# A minibinder against a Propionibacterium acylphosphatase

The binder covers a surface formed by two loops and the start of a helix on the acylphosphatase of Propionibacterium sp. oral taxon 192. This patch offers exposed backbone groups, several arginines and two tryptophans. Every structure and outcome described here is computed, and none rests on a binding measurement.

Target sequence: MGEVRGVRVLVGGRVQGVGFRWSTLHRAEALGLTGWVRNLPDGHVEVLAHGEAAVIDAFVEWLREGPRWAQVRELRVYAVPHDPGLIGFTVR

Starting binder, 87 residues: QRYEDLDVPPPSRDGDEAARLPLRARARFDLDGEPPTVTLTMTVFGPGGERLREFTASISHVVDRREAINDLLDRLFEELDRWLDAR

Predicted complex (target, then binder):
């Protein structure tokens, strides 16, 4: 059984209005992650994700690139406590 | 009804020839309707100017049109990205 890990990721650059939130949802669902993604008023995208540690690591590397029209210029990753109350993955 | 052509950003990656196809993003604002609605249509053109594909989405009960446009662009760019991957 792999270690479960939670992360909060702030993604900056040309990341809003380019398919980031929906691509993140589909990627997270394919990986079996729980959490959510949202746009912030300052232009960042914020992602909260929980899952198996190796899967989280791969997911963060995907966020570093993003979808075709995204230009990720900043990615900040913070460890967060596991929240077992999160069910599924949603766009907020 | 009011229409607005939106600036479409260039793709961020060099060498992706499929992502270089001409795009048009056009919003239709039906804000006096019940419920107020924004519709976004994204059209992909071929090199000869032919329509290859069209993606459309709507948001009803619109309060903030800038947020609605941002949400619609987010949805349609993801759909476009998936369509390009499947080609």
């Amino acid at each position: 059984m792999g270690e479960v890990r939670g992360v909060r990721v702030l993604v900056g650059g040309r990341v809003q209005g380019v398919g980031f939130r929906w691509s993140t949802l589909h990627r997270a669902e394919a990986l079996g992650l729980t959490g959510w993604v949202r746009n912030l008023p300052d232009g960042h995208v914020e992602v909260l994700a929980h899952g198996e540690a190796a899967v989280i690591d791969a997911f963060v590397e995907w966020l570093r690139e993003g979808p075709r029209w995204a230009q990720v210029r900043e990615l900040r990753v913070y460890a967060v406590p596991h929240d077992p109350g999160l069910i599924g993955f949603t766009v907020r | 009804q009011r229409y607005e052509d939106l600036d479409v950003p260039p793709p961020s990656r060099d060498g992706d020839e499929a992502a270089r196809l001409p795009l048009r993003a056009r919003a239709r604002f039906d804000l006096d309707g019940e419920p107020p609605t924004v519709t976004l249509t994204m059209t992909v053109f071929g090199p000869g100017g032919e329509r290859l594909r069209e993606f459309t989405a709507s948001i009803s009960h619109v309060v903030d049109r800038r947020e609605a446009i941002n949400d619609l662009l987010d949805r349609l760019f993801e759909e476009l990205d998936r369509w390009l991957d499947a080609r």

The binder lays its helix across target residues Gly17 to His26, while a binder loop running through Pro9 to Asp16 meets the target's Arg14, Arg68 and Trp69. Each design is made from, and compared with, the current lead, which at first is the starting binder.

(1) D81S and L84F alter the end of the binder helix, where Asp81 forms a salt bridge with target Arg68, and Leu84 rests against target Arg68 and Trp69. Predicted binding is about the same, and neither mutation is kept. Ser81 only grazes those two residues, and Phe84 touches Trp69 alone. The salt bridge may be dispensable because the binder's Asp16 and Asp85 also pair with Arg68.

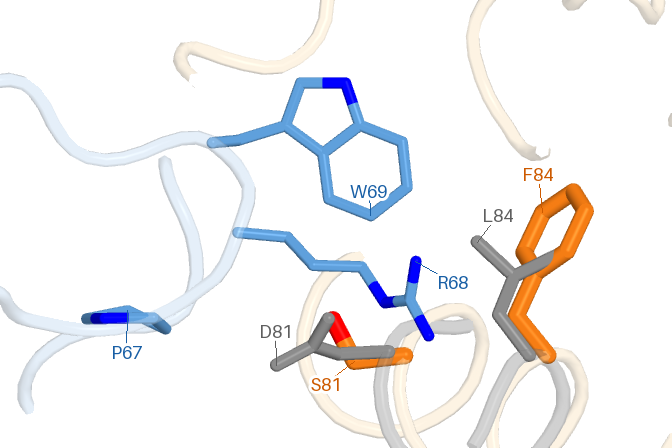
D81S and L84F beside target Pro67, Arg68 and Trp69, with old side chains gray, new ones orange and target residues blue. Only one of the repeated predictions is pictured each time, with dashes for its possible hydrogen bonds; the text counts only contacts that most of the models share.

(2) L80A and L84M replace two helix leucines that both touch target Trp69, with Leu84 also reaching Arg68. The pair is predicted to strengthen binding and becomes the current lead. Ala80 still meets Trp69, Met84 lies against Arg68, and the binder's Ala18 and Phe77 gain contacts with target Trp69 and Gly17, respectively. Less bulk and more flexibility may let the helix settle better, though neither mutation can be credited alone.

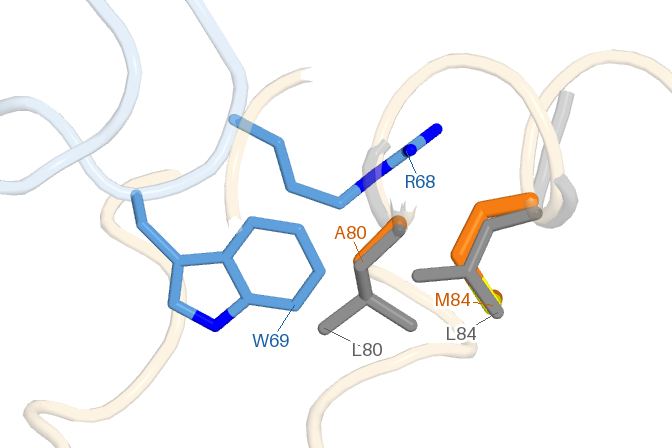
L80A and L84M beside target Arg68 and Trp69.

(3) E78F replaces a helix glutamate that lies against target Trp22, Ser23 and His26 and hydrogen-bonds to the histidine. Predicted binding is stronger, and the mutation is carried forward. Phe78 covers the same three residues, while the binder's Arg82 now supplies a hydrogen bond to His26. A flat ring probably suits this largely aromatic patch better than a carboxylate, which is costly to strip of water.

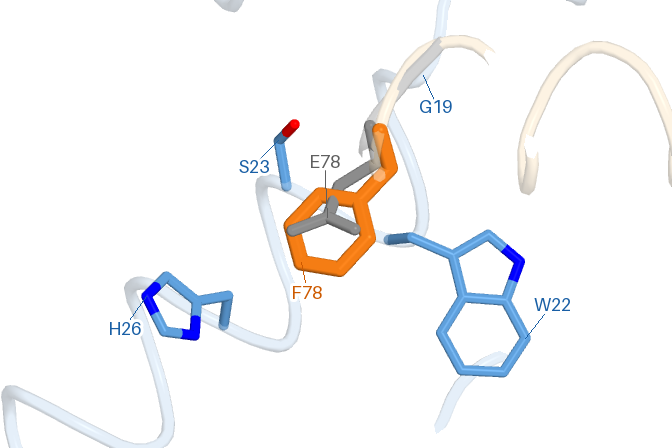
E78F beside target Gly19, Trp22, Ser23 and His26.

(4) L23A shortens a leucine on the binder's second strand that touches target Trp69. The mutation is predicted to weaken binding greatly and is dropped. The binder adopts a different pose, with a backbone hydrogen bond between its Ala23 and target Val91. This suggests that the leucine's bulk against Trp69 helps hold the original arrangement together.

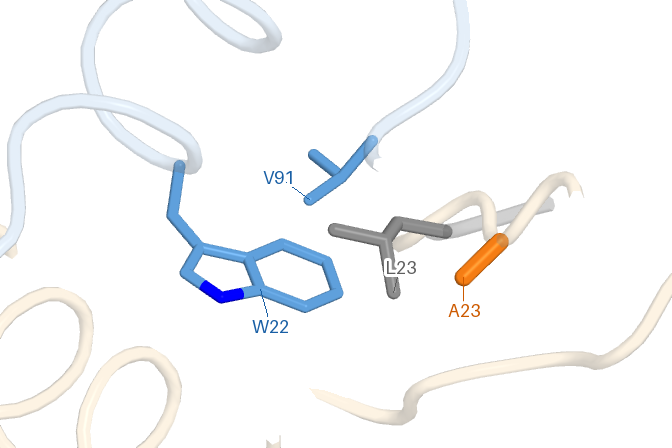
L23A with the binders superimposed, showing target Trp22 and Val91.

(5) Y3R changes a first-strand residue with no steady target contact, and R75Y changes a helix arginine that leans on target Trp22. Predicted binding hardly moves, so the current lead stands. Arg3 also lacks a steady contact, and Tyr75 takes over the place against Trp22. Both a guanidinium group and a phenol ring can lie against an indole, which may explain the even exchange.

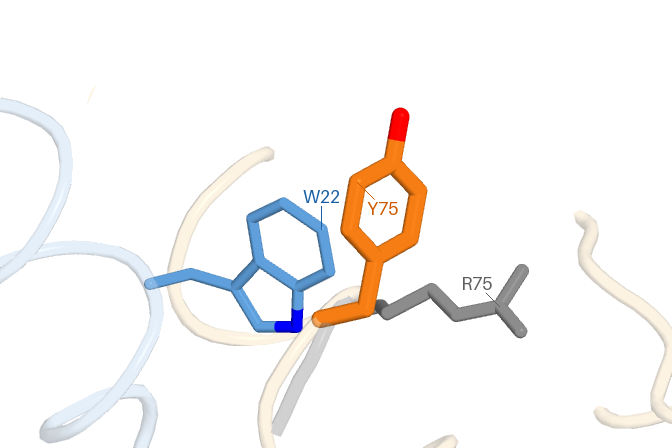
R75Y beside target Trp22.

(6) R75Y now comes alone, again replacing the arginine against target Trp22. The design is level with the current lead in predicted binding and is not adopted. Tyr75 keeps the tryptophan contact, and the binder's Asp74 loses its hydrogen bond to the backbone of target Val18, as it does in design 5. The comparison implies that Y3R has little effect of its own.

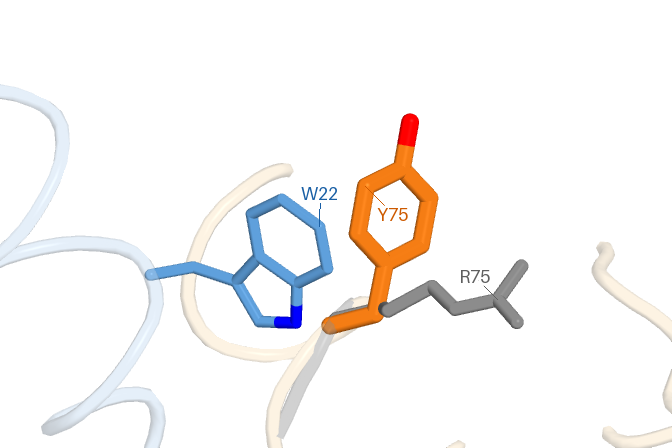
The single mutation R75Y beside target Trp22.

(7) L23E and M84V replace the strand leucine on target Trp69 and the helix methionine that now touches both Arg68 and Trp69. Predicted binding is much weaker, and both are discarded. Glu23 makes no steady contact, Val84 reaches only Arg68, and the binder loop loses hydrogen bonds to target Arg14, Arg68 and Ala70. Loss of nonpolar cover around Trp69 is a likely cause, consistent with L23A, although either mutation could contribute.

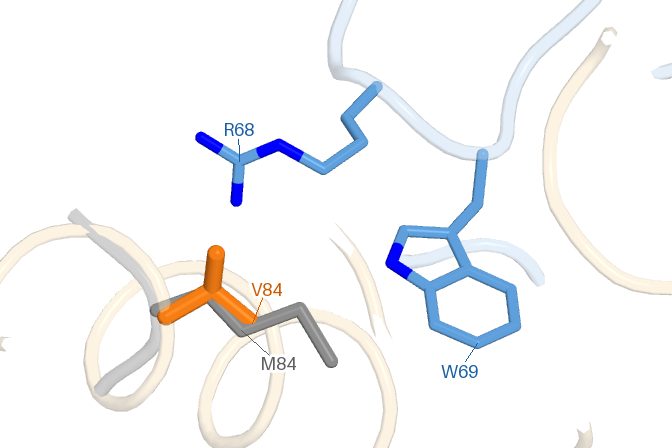
M84V beside target Arg68 and Trp69.

(8) F78I puts a branched aliphatic side chain in place of the ring that covers target Trp22, Ser23 and His26. It is predicted to weaken binding, so Phe78 stays. The binder shifts to another pose, where Ile78 meets target Val18 and Trp69. Hydrophobicity alone seems insufficient at this position, and the ring's reach and flatness probably matter.

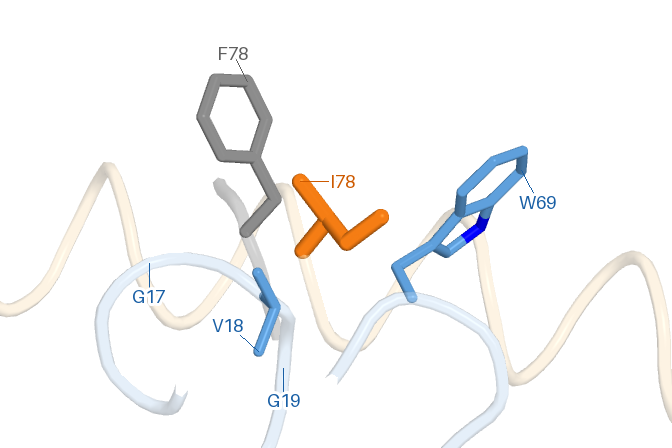
F78I with the binders superimposed, showing target Gly17, Val18, Gly19 and Trp69.

(9) S12A, F45Y, N70V and R75Y come together. In the binder loop, Ser12 hydrogen-bonds to the backbone of target Arg68 and Ala70 and touches Gln71, while the binder's Phe45, on the third strand, has no steady contact. In the helix, Asn70 hydrogen-bonds to the backbone of target Gly17, and Arg75 rests on target Trp22. Predicted binding is stronger, and all four enter the current lead. Ala12 keeps the backbone-to-backbone bond with Arg68 and the Gln71 contact, Tyr45 stays uninvolved, Val70 brushes target Gly17, Arg21 and Asn39, and Tyr75 meets Trp22. These contacts do not explain the gain. R75Y alone was neutral, and none of the other three is isolated.

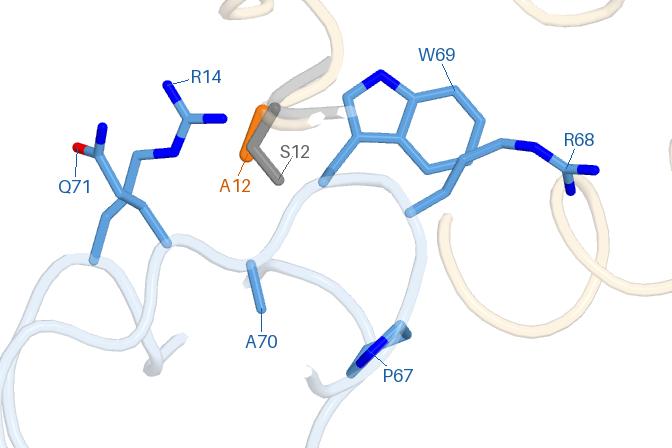
S12A beside target Arg14 and Pro67 through Gln71.

(10) V70A and R82Y change the helix valine that skims target Gly17, Arg21 and Asn39 and the arginine that hydrogen-bonds to target His26. Together they are predicted to weaken binding sharply, and the current lead is retained. Ala70 no longer reaches Asn39, and Tyr82 touches His26 without the hydrogen bond. Either loss may matter, and the two cannot be separated.

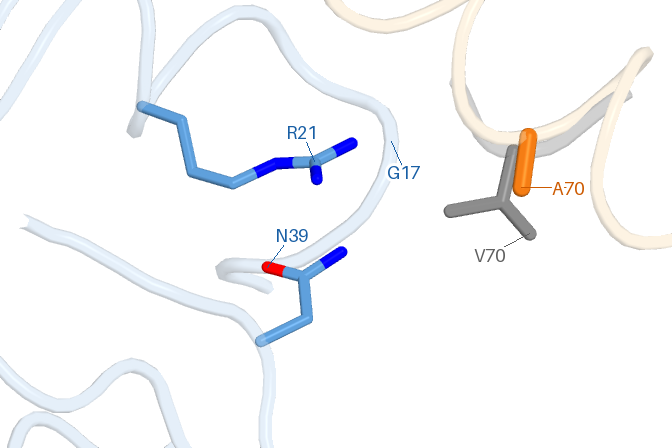
V70A beside target Gly17, Arg21 and Asn39.

(11) D74E lengthens a helix aspartate that hydrogen-bonds to the backbone of target Gly19, Phe20 and Arg21, forms a salt bridge with Arg21 and touches Trp22. Predicted binding is far weaker, so Asp74 remains. Glu74 keeps the polar contacts and adds bonds to the backbone of target Gly17 and Val18, but loses the close fit against Arg21 and Trp22. The binder's Leu73 also leaves Gly17. The target's backbone amides appear to cradle a carboxylate at a set depth, so an extra methylene may push the binder helix out of place despite the added bonds.

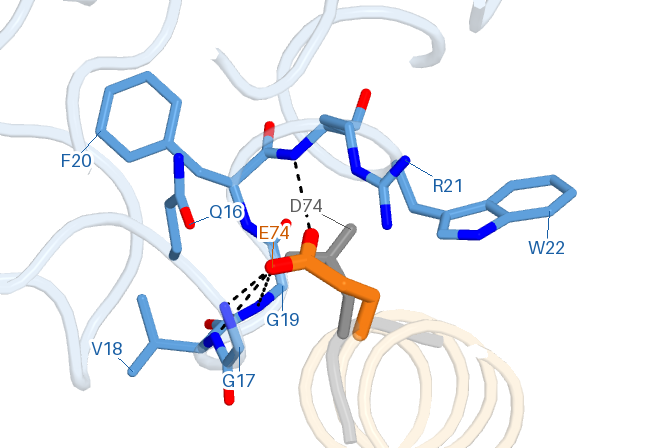
D74E beside target Gln16 through Trp22.

(12) L23I exchanges the strand leucine on target Trp69 for its isomer. Predicted binding is essentially unchanged, and the current lead keeps leucine. Ile23 makes the same contact with the tryptophan. Taken with the alanine and glutamate designs, this suggests that the position needs nonpolar bulk but tolerates different branching.

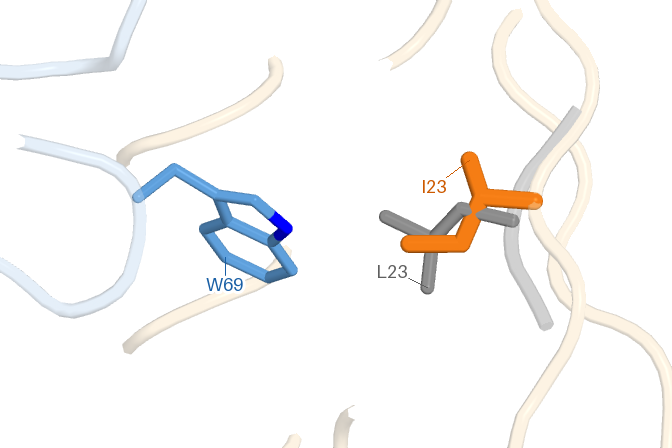
L23I beside target Trp69.

(13) D74L and Y75L replace the aspartate held by the backbone of target Gly19 to Arg21 and the neighboring tyrosine on target Trp22. The design is predicted to weaken binding severely and is set aside. No reliable bound arrangement emerges, so new contacts cannot be described. A leucine side chain can form neither the aspartate's hydrogen bonds nor its salt bridge, a plausible cause, though losing the tyrosine may add to it.

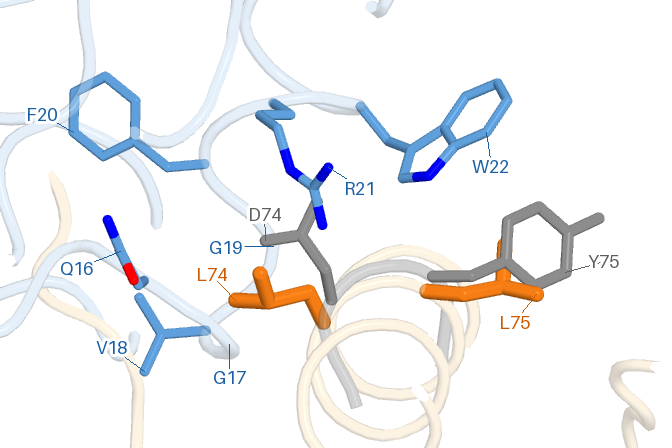
D74L and Y75L overlaid on the current lead, beside target Gln16 through Trp22.

(14) F77V and F78M remove adjacent rings from the binder helix, the first touching target Val18 and Trp69, the second target Trp22, Ser23 and His26. Predicted binding is much weaker, and both phenylalanines stay. Val77 keeps the same partners, but Met78 reaches only Trp22, and the binder's Ala80, Asp81 and Met84 each lose a contact with target Arg68 or Trp69. The two rings together probably seat the rest of the helix.

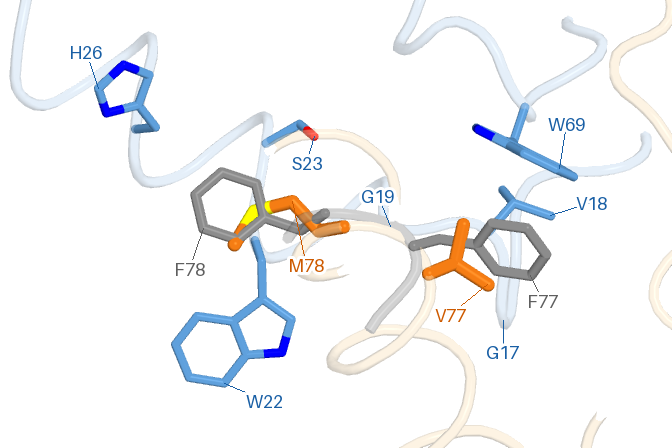
F77V and F78M beside target Val18, Trp22, Ser23, His26 and Trp69.

(15) P10D changes a loop proline whose backbone hydrogen-bonds to target Arg14, and L73N changes a helix leucine lying over target Gly17. The combination is predicted to weaken binding and is not kept. Asp10 has no steady contact, while Asn73 still meets Gly17. A looser loop or a polar amide in a place suited to leucine could each be responsible.

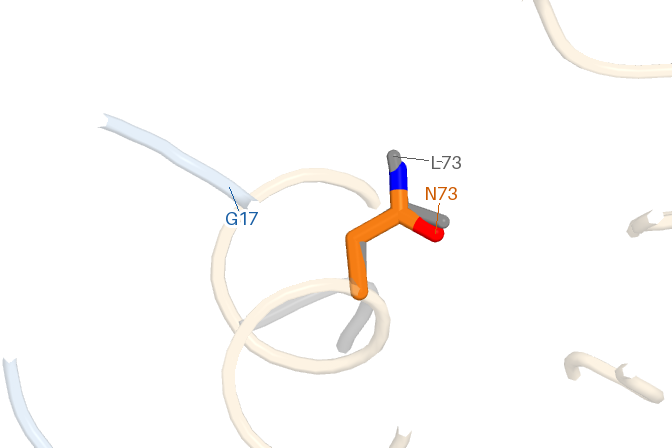
L73N beside target Gly17.

(16) P11V, A12L and A19Y alter binder loop residues, and R82H alters the helix. On the target, Pro11 touches Trp69, Ala12 bonds to the Arg68 backbone and meets Gln71, Ala19 touches Arg68, and Arg82 hydrogen-bonds to His26. Predicted binding is far weaker, and all four are dropped. Val11 makes only glancing contacts, Leu12 lies against Arg68 and Trp69 without the backbone bond, and Tyr19 and His82 have no steady partners. The salt bridge from binder Asp16 to Arg68 also disappears. Larger side chains may displace the loop, but no single mutation can be blamed.

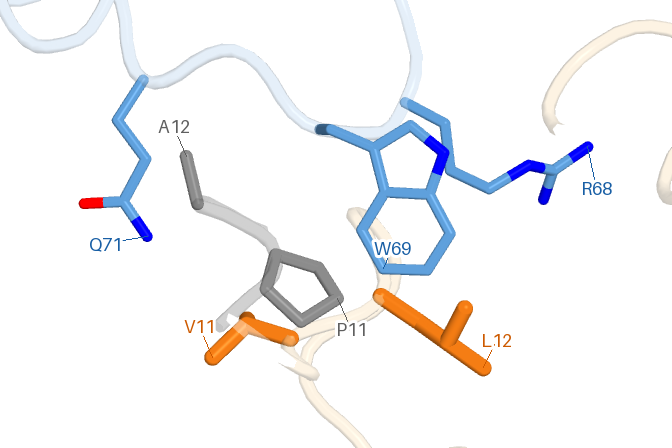
P11V and A12L with the binders superimposed, showing target Arg68, Trp69 and Gln71.

(17) L73I moves the branch point of the helix side chain that covers target Gly17. This is predicted to weaken binding greatly, so Leu73 is retained. Ile73 still touches Gly17, but the binder's Asp74 and Ala12 lose their bonds to the backbone of target Arg21 and Arg68, respectively. Branching close to the main chain may disturb how the helix sits, even though the same exchange is tolerated at binder position 23.

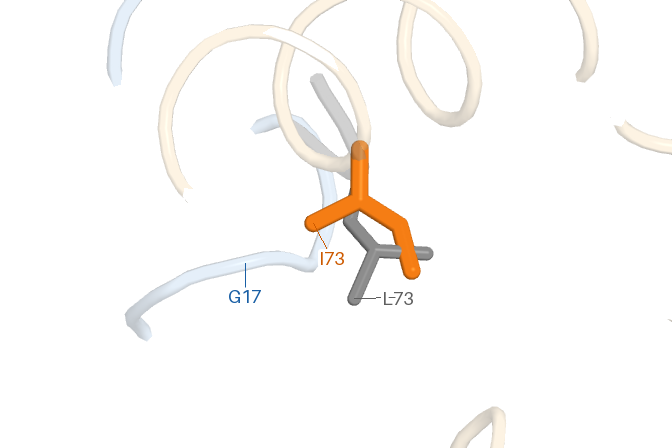
L73I beside target Gly17.

(18) Y75E places a carboxylate where the helix tyrosine rests on target Trp22. Predicted binding is much weaker, and the current lead stands. The binder cannot be placed on the target with confidence. Since arginine and tyrosine both serve here, glutamate may cover the indole too poorly, or add unfavorable charge beside the binder's Asp71 and Asp74.

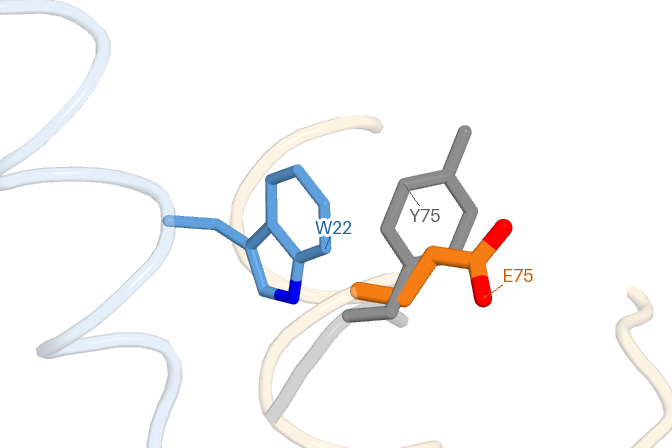
Y75E overlaid on the current lead, beside target Trp22.

(19) P9V replaces a loop proline against target Arg14, and A80G removes the helix methyl group that touches target Trp69. Predicted binding is weaker, and neither is adopted. Val9 meets target Val18 instead, Gly80 scarcely reaches Trp69, and the binder's Ala12 loses its backbone bond to target Arg68. Both mutations add backbone freedom, which may make the bound shape harder to hold.

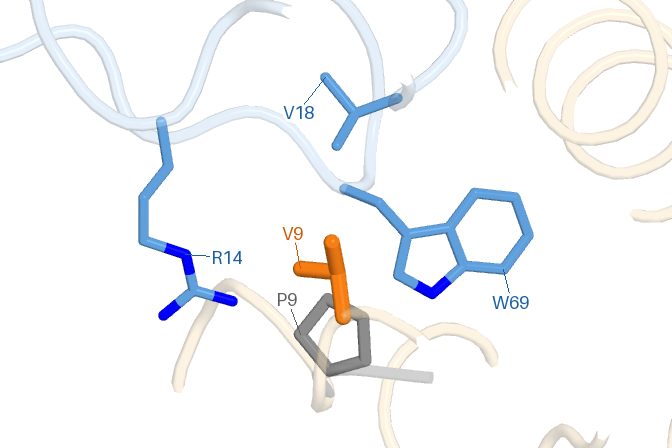
P9V beside target Arg14, Val18 and Trp69.

The best design overall is design 9, which carries S12A, F45Y, N70V, R75Y, E78F, L80A and L84M. Its predicted binding is much stronger than that of the starting binder, and its interface is modelled with confidence.

Final sequence: QRYEDLDVPPPARDGDEAARLPLRARARFDLDGEPPTVTLTMTVYGPGGERLREFTASISHVVDRREAIVDLLDYLFFEADRWMDAR

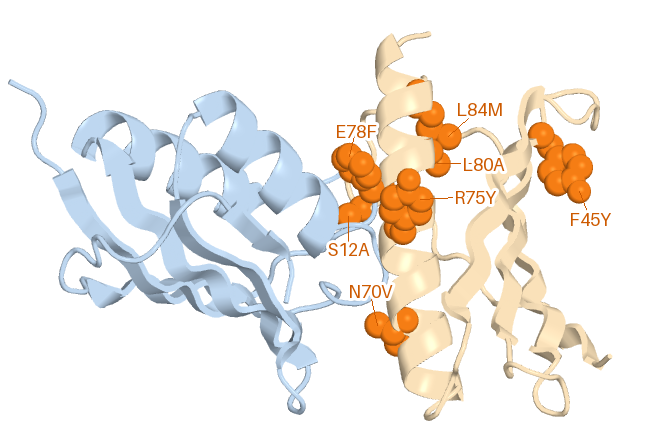
The final complex, with the target pale blue, the binder pale orange and the side chains that differ from the start as orange spheres.

Against this target, the predictions favor a binder helix with aspartate at position 74, reaching the backbone of target Gly19 to Arg21, and leucine at 73 over target Gly17. They favor phenylalanine at 78 across target Trp22, Ser23 and His26, and tyrosine or arginine at 75 against Trp22. Around target Trp69 they prefer a nonpolar enclosure, with leucine or isoleucine at binder position 23. The binder's Phe77, Ala80 and Met84 complete it, although these are tested only in combinations. The same caution applies to binder Arg82, which bonds to target His26, and to the proline-rich loop with a small residue at 12, whose backbone engages target Arg14 and Arg68. Binder aspartates at 16, 81 and 85 complement Arg68, though the one at 81 appears replaceable.

The predictions disfavor a longer side chain at binder position 74, isoleucine at 73 or 78, glutamate at 75 and alanine at 23, and probably also leucine at 74, a charge at 23 or added bulk in the loop. At this site they appear to reward the right length and shape of side chain more than additional hydrogen bonds.